The target is a bacterial serine acetyltransferase, an enzyme of cysteine biosynthesis, and the sequence used may cover only one domain. The site on it is a short strand and the loops on either side.

Target sequence: MFDYGLRINHYGTIVVNTKARIGKWCDIHACVNIGESLDKKAPCLGDNCWIGPGAKLFGGITIGNGVMIGAGSVVNKSFTENNITIVGVPARKIKDTGDPYHRV

Starting minibinder, 79 residues: SDDDDENFVFMEVEVNGKSIPVGNASDAKKAMKAAKSKEERAALYSNMKIILHSRAGLSEKQRKRAREILRELERLMAQ

The predicted pose of the binder on its target:
């Protein structure tokens, strides 16, 4: 029984819905969830995004290129601008620079 | 002992209403077989590949296992 529980243990686990699209060169940290919402759609992320630990992205939203998503953020709407930083619950744009790993 | 456990799960993928944990190559194969279209399969492969490459904080044993999973995924896509 204990091994069964450890098999499904989510410490550090990343959960991704099949409908999600993730661009190239993204950094995705532990406890990130990229899932669908009631609309049965899942997020589409651009290239070179940095998704902080524990961030939750839901629904048919679009995320631009080079977007930095702060740890623990809840992203439930689109942020199609490139190279921005979004943070919070719910996430909001806080900065016009966001790609610390600008490899394209 | 927590990071080298053979029950360690790198990610969970949601495929056709089911959540499939991926901790080894056999799991990855199961997840790939659950995809019902070429488009679903390609998306699933791309997402798993990105996560396995970008996953931080892994032990050396876990990194070796991640590489084994990646090799299996490449074989499945080369079919």
């Amino acid at each position: 029984m204990f091994d069964y529980g450890l098999r499904i243990n989510h410490y550090g686990t990343i959960v991704v819905n099949t409908k999600a699209r993730i661009g190239k060169w993204c950094d995705i940290h532990a406890c990130v969830n990229i899932g669908e919402s009631l609309d049965k759609k899942a997020p589409c992320l651009g290239d070179n995004c940095w998704i902080g630990p524990g961030a939750k992205l839901f629904g048919g939203i679009t995320i631009g290129n080079g977007v930095m998503i702060g740890a623990g953020s809840v992203v439930n709407k689109s942020f199609t601008e490139n190279n921005i930083t979004i943070v919070g619950v719910p996430a909001r744009k806080i900065k016009d620079t966001g790609d610390p790993y600008h490899r394209v | 002992s927590d990071d080298d456990d053979e029950n360690f799960v790198f990610m969970e993928v949601e495929v056709n209403g089911k959540s499939i944990p991926v901790g080894n190559a056999s799991d990855a194969k199961k997840a790939m077989k659950a995809a019902k279209s070429k488009e679903e399969r390609a998306a699933l492969y791309s997402n798993m590949k990105i996560i396995l490459h970008s996953r931080a904080g892994l032990s050396e044993k876990q990194r070796k296992r991640a590489r084994e999973i990646l090799r299996e995924l490449e074989r499945l896509m080369a079919q």

All complexes were modeled, so the structures and binding outcomes are predictions rather than measurements. Each design was made from the best sequence up to that point, called the parent sequence, and compared with it. The starting binder could not be placed reliably on the target.

With A43->N, the binder's engagement with the target was predicted to be enhanced. The new asparagine, in helix 3, hydrogen-bonded to the backbone of target T18 and A20. An alanine side chain cannot make such bonds, so the amide probably helped anchor the helix against this loop. This design became the parent sequence.

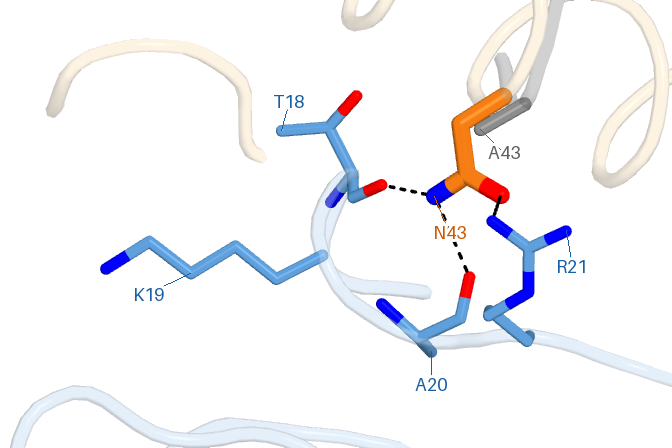
Binder A43->N near target T18, K19, A20 and R21, with the old side chain in gray, the new one in orange and target residues in blue. In every panel, a dashed line is a polar contact in that particular model; only those that persist from model to model count as bonds in the text.

For the binder carrying E12->A/A56->Q, the modeled association was disfavored relative to the parent sequence. In strand 1, binder A12 kept the backbone pairing with target I14 and V16 but lacked the glutamate's contact with target T13. Binder Q56, in a loop, only grazed target D27 and H29. Elsewhere, binder E39 gained a salt bridge to target R21, while binder R55 came away from target I14. Lost packing may explain the result, though neither swap was tested alone.

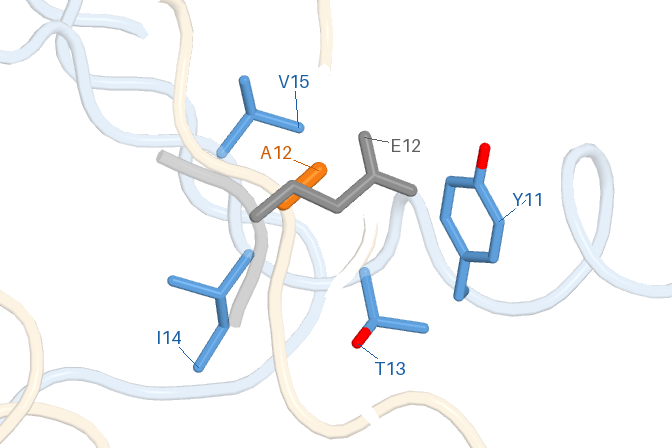
Binder E12->A beside target Y11, T13, I14 and V15.

Once S46->R was introduced, binding was expected to decrease. The serine, in helix 3, had made light contact with target I22, whereas the arginine lay close to target R21. Repulsion between the two positive side chains was the likely cost.

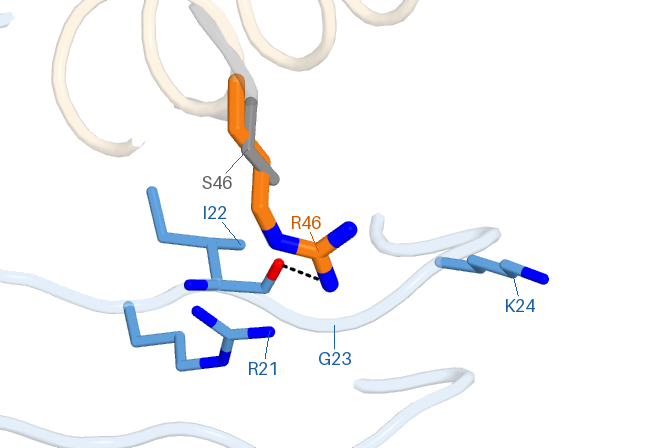
Binder S46->R with target R21, I22, G23 and K24.

Versus the parent sequence, E6->Q/I51->F was predicted to bind far worse, and the binder no longer had a dependable placement. Binder E6, in helix 1, had made no lasting contact, but I51, in helix 3, had rested against target I14 and V16. A rigid aromatic ring may not fit where isoleucine did, which made position 51 the likelier cause.

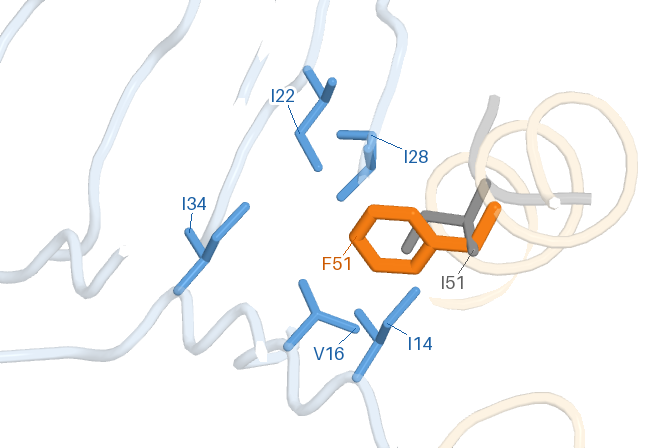
Binder I51->F among target I14, V16, I22, I28 and I34.

When the binder took on E40->R/S54->T, both in helix 3, its computed engagement was impaired. Binder E40 had brushed target T18, and the arginine brought a positive charge near target K19. Binder S54 had lightly contacted target C26, D27 and I28, of which threonine kept only C26. Packing along strand 1 also shifted. Either charge repulsion or the added branch at position 54 could have been responsible.

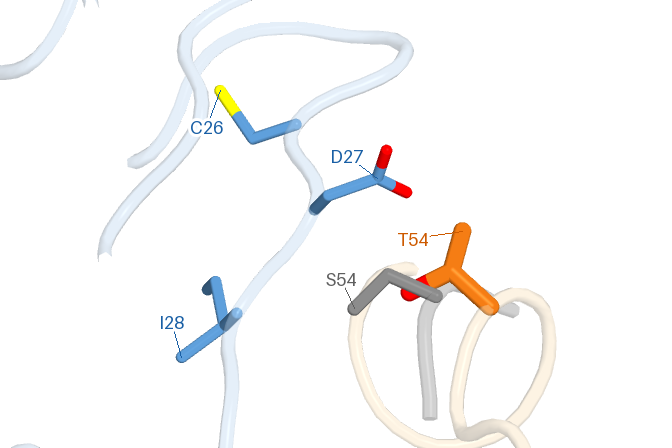
Binder S54->T next to target C26, D27 and I28.

With V9->T/I51->Q, the predicted association was strongly disfavored, and no reliable complex emerged. Binder V9, in a loop, had only skimmed target N9 and T13. The swap at position 51 put a polar amide where isoleucine had met the hydrophobic target residues I14 and V16. That was plausibly the larger disturbance, although the two effects could not be separated.

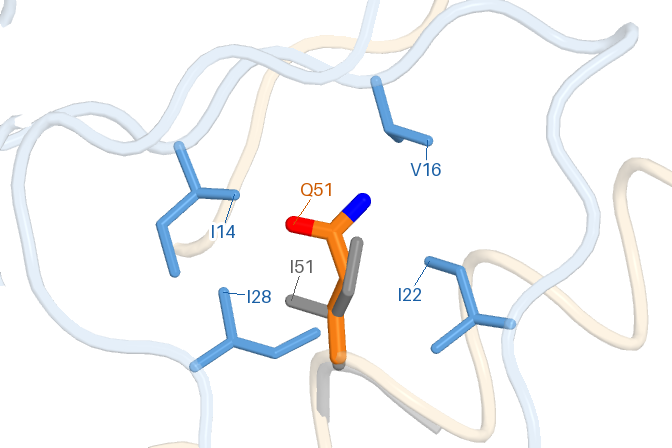
Binder I51->Q, laid onto the earlier design's pose, with target I14, V16, I22 and I28.

For the N43->Q variant, binding was expected to fall below that of the parent sequence. Glutamine carries the same amide one carbon farther out. It kept the bond to the backbone of target A20, lay against target T18 and R21 and hydrogen-bonded to R21, but lost the bond to the T18 backbone. Binder V15 also lost its packing with target T18. New hydrogen bonds from binder V9, M11 and N47 did not compensate, suggesting that asparagine's shorter reach suited this loop better.

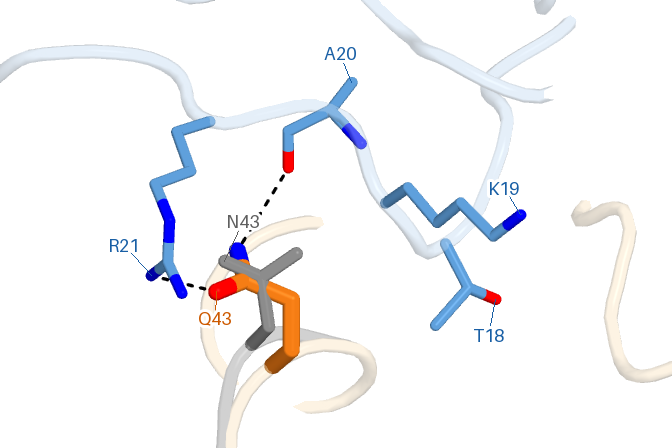
Binder N43->Q beside target T18, K19, A20 and R21.

Compared with the parent sequence, E12->F/N43->D was computed to bind far worse, leaving the binder's position uncertain. Aspartate has asparagine's shape, but its side chain cannot donate hydrogen bonds to backbone carbonyls, so it probably could not hold target T18 and A20. The bulky phenylalanine on the binder's pairing strand may also have contributed.

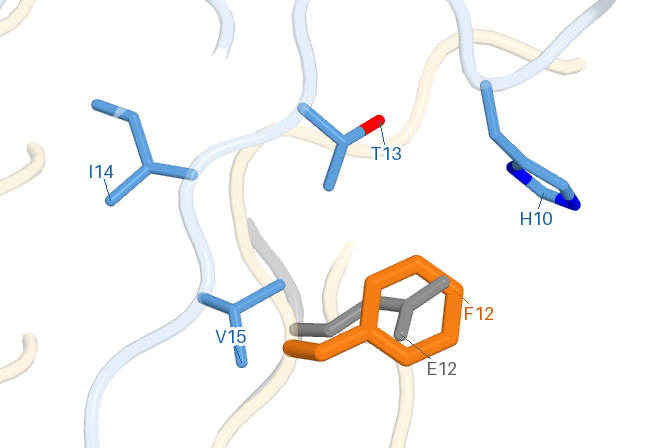
Binder E12->F near target H10, T13, I14 and V15.

With F10->L/M11->L in strand 1, engagement was predicted to be preserved. Binder position 10 stayed in marginal contact, and position 11 traded packing against target I14 for glancing contacts with target T13, I14 and V16. Binder E12 shifted its packing from target T13 to V15. These conservative hydrophobic swaps seemed tolerated but were not carried forward.

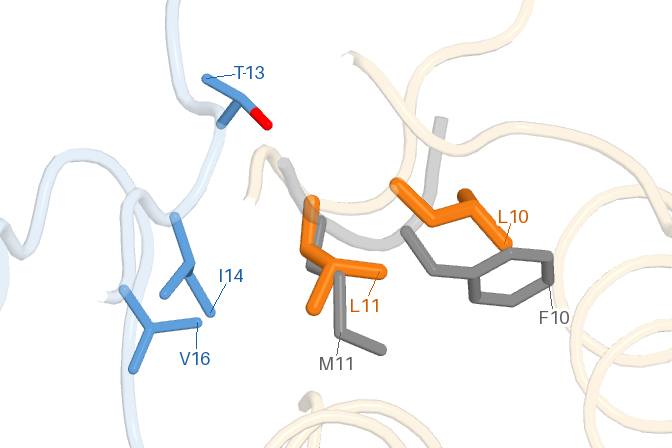
Binder F10->L/M11->L with target T13, I14 and V16.

For the binder carrying A56->R, the modeled association was favored over the parent sequence. The alanine had scarcely reached target H29, whereas the long, positive arginine formed a salt bridge with target D27. Binder N43 also gained packing with target R21, while binder M11 loosened from target I14. Charge pairing was a plausible source of the gain, though the accompanying shifts may have mattered too. The parent sequence now held N43 and R56.

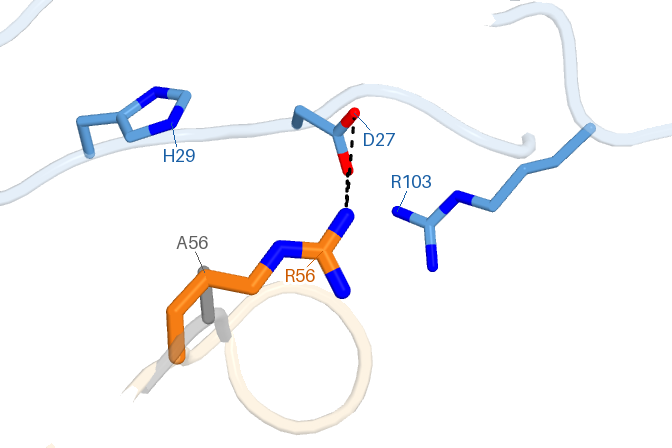
Binder A56->R near target D27, H29 and R103.

Once M11->I/S54->I was introduced, binding was expected to decrease sharply. In this parent sequence, binder S54 hydrogen-bonded to the backbone of target I28. Isoleucine replaced that bond with nonpolar contact against target C26 and I28, while binder I11 settled against target V16. Binder N43 lost its contacts with target R21, and binder N47 its packing with target I22, although new contacts formed elsewhere. A larger side chain at position 54 may have displaced helix 3, but the swap was not isolated.

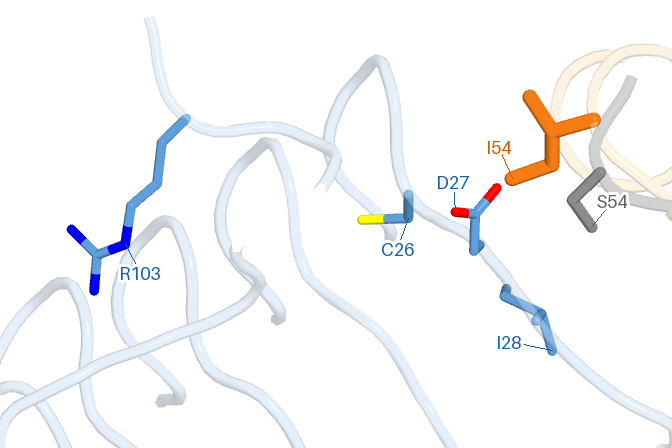
Binder S54->I with target C26, D27, I28 and R103.

Versus the parent sequence, R55->Y was predicted to bind far worse. The arginine, in the loop after helix 3, had lightly touched target G12 and I14, and the tyrosine lay more fully against I14. These contacts did not explain so large a loss.

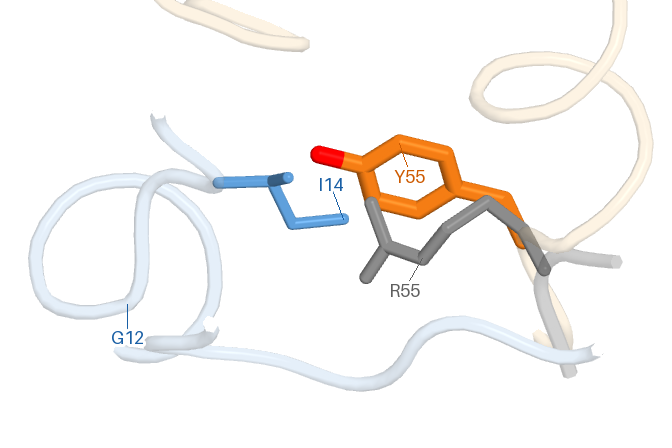
Binder R55->Y beside target G12 and I14.

When the binder took on N7->Q/I51->F, its computed engagement was severely impaired, and it could not be positioned with confidence. Binder N7, in helix 1, had leaned on target R7 and made a backbone hydrogen bond to target N9. Phenylalanine at position 51 had now fared badly alongside two different swaps, strengthening the inference that it fitted poorly against target I14 and V16.

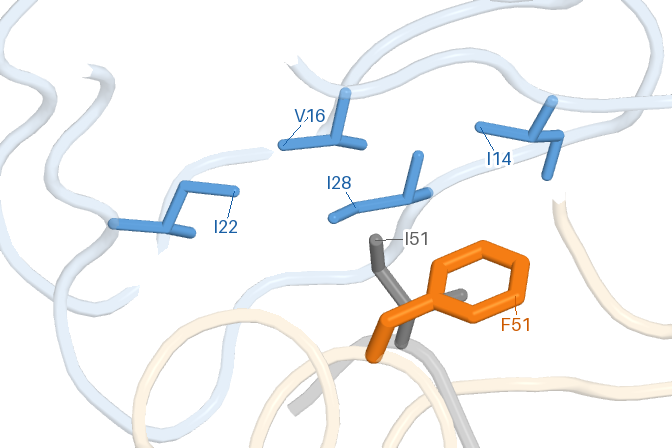
Binder I51->F among target I14, V16, I22 and I28.

With E14->Q/A35->V, the predicted association was favored over the parent sequence. Binder Q14, in strand 1, kept the backbone pairing with target V16 and T18 and the packing with target V15, but not that with N17. Binder A35, in a loop, had made no consistent contact, and the larger valine reached target T18. Along helix 3, binder L44 gained contact with target T18, binder N47 bonded to the backbone of target I22, and binder I50 met target C26. The helix seemed better seated, though neither swap could be credited alone. Both joined N43 and R56 in the parent sequence.

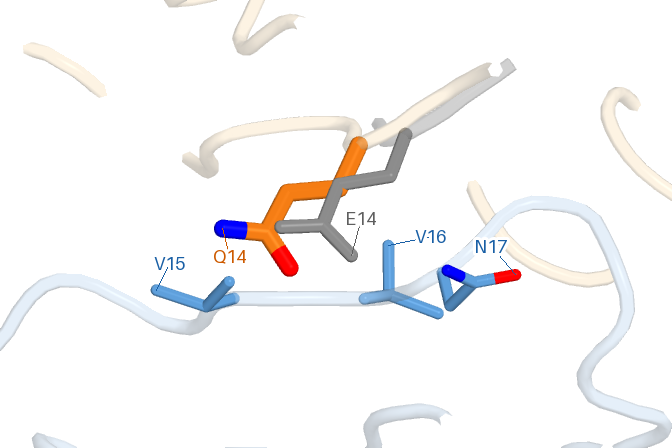
Binder E14->Q next to target V15, V16 and N17.

For the D4->G variant, binding was expected to stay level. Binder D4, in helix 1, had made a backbone hydrogen bond to target N9, which glycine only brushed. That bond apparently added little, and the parent sequence was kept.

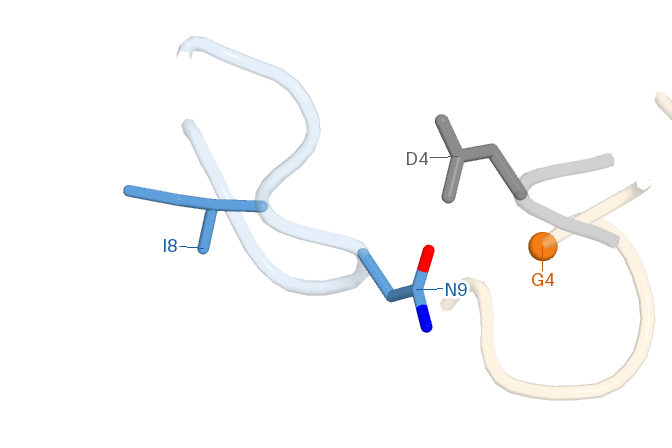
Binder D4->G near target I8 and N9.

Against the parent sequence, R56->Q was computed to bind about equally well. The glutamine lost the salt bridge to target D27 and found no stable contact in its place. The bridge therefore appeared dispensable in this background, perhaps because the rest of the interface had become more secure. R56 was retained.

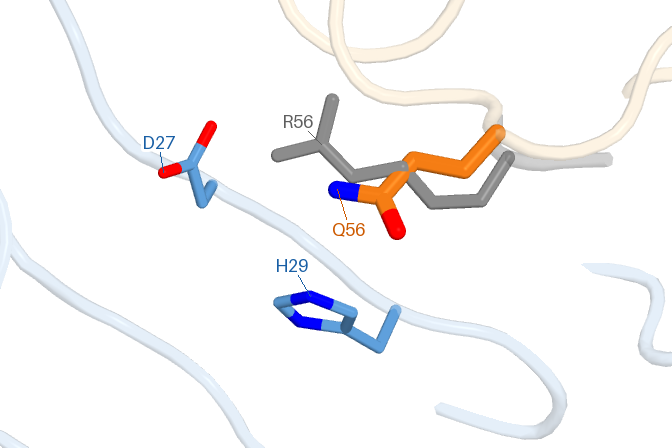
Binder R56->Q with target D27 and H29.

With K36->E/L44->A, engagement was predicted to be impaired. Binder position 36, in a loop, had no persistent contact with either side chain. In helix 3, the small alanine only grazed target T18, which leucine had covered. Binder E40 picked up contacts with T18, but binder N43, N47 and S54 lost hydrogen bonds to the backbone of target A20, I22 and C26, respectively. The leucine may have helped hold the helix in register, though an effect of the charge reversal could not be excluded.

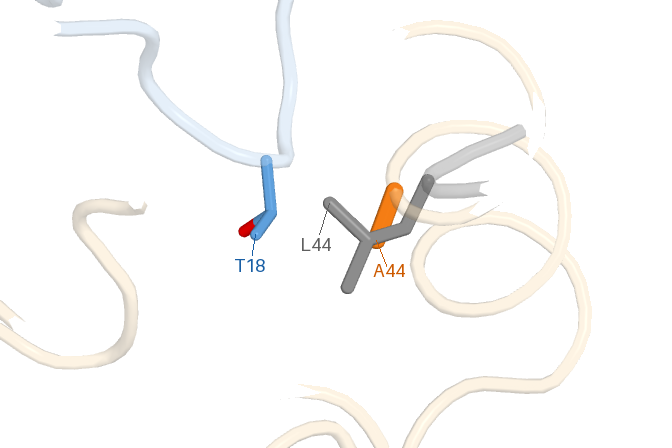
Binder L44->A beside target T18.

For the binder carrying D4->A/R55->H, the modeled association was on par with the parent sequence. Binder A4 lost the bond to target N9. Binder R55 had by now been bonding to the backbone of target G12 and resting against target I14, and histidine kept only slight contact with I14. Arginine thus seemed inessential here, and its removal alone was unlikely to explain the earlier tyrosine result. Neither swap was kept.

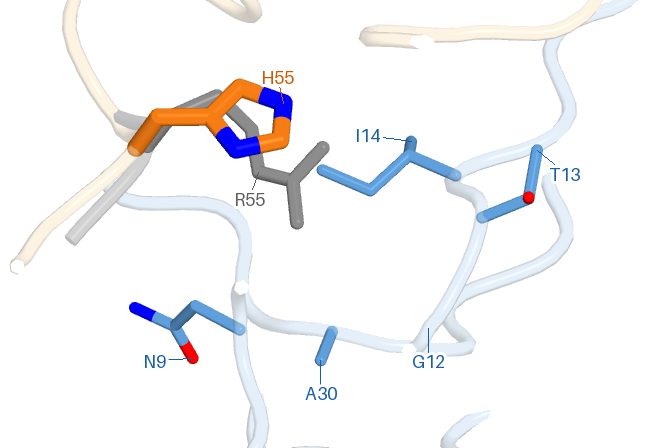
Binder R55->H near target N9, G12, T13, I14 and A30.

The best design overall was E14->Q/A35->V/A43->N/A56->R. It was predicted to bind far better than the start, with a confidently modeled interface.

Final sequence: SDDDDENFVFMEVQVNGKSIPVGNASDAKKAMKAVKSKEERANLYSNMKIILHSRRGLSEKQRKRAREILRELERLMAQ

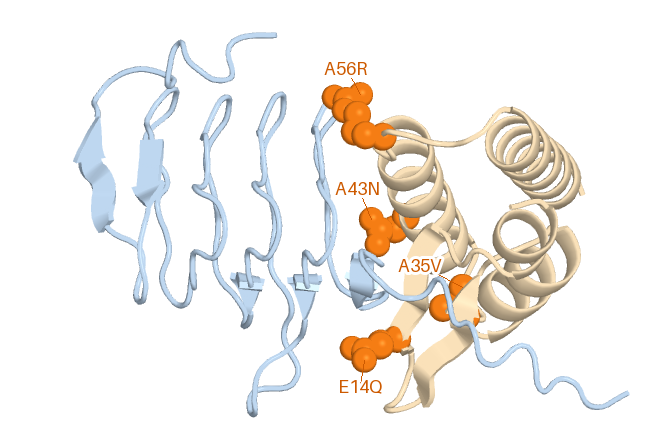
The whole final complex, with the target in pale blue, the binder in pale orange and the side chains that differ from the start as orange spheres.

Taken together, the predictions favored a binder that paired one strand with the target's strand and laid a helix along the adjoining loop. Binder positions 12 and 14 supplied the backbone pairing with target I14, V16 and T18. On helix 3, the favored design used short polar side chains to bond to the target backbone: N43 to target T18 and A20, N47 to target A20 and I22, and S54 to target C26 and I28. Of these, asparagine at 43 had the most direct support.

Aliphatic side chains completed the favored interface, with binder I51 against target I14 and V16, binder I50 against target I22 and C26, and binder V35 and L44 around target T18. Binder N47 and I50 were never varied, so their roles rested on modeled contacts alone. Arginine at binder position 56, facing target D27, improved on alanine, although glutamine later served about as well. Positions 4 and 10 appeared tolerant.

The predictions disfavored arginine at binder position 46 near target R21, glutamine at binder position 43 and, strongly, tyrosine at 55. On the less direct evidence of paired swaps, they also argued against phenylalanine or glutamine at 51, branched side chains at 54, aspartate at 43, alanine at 44, and a positive charge at 40 near target K19.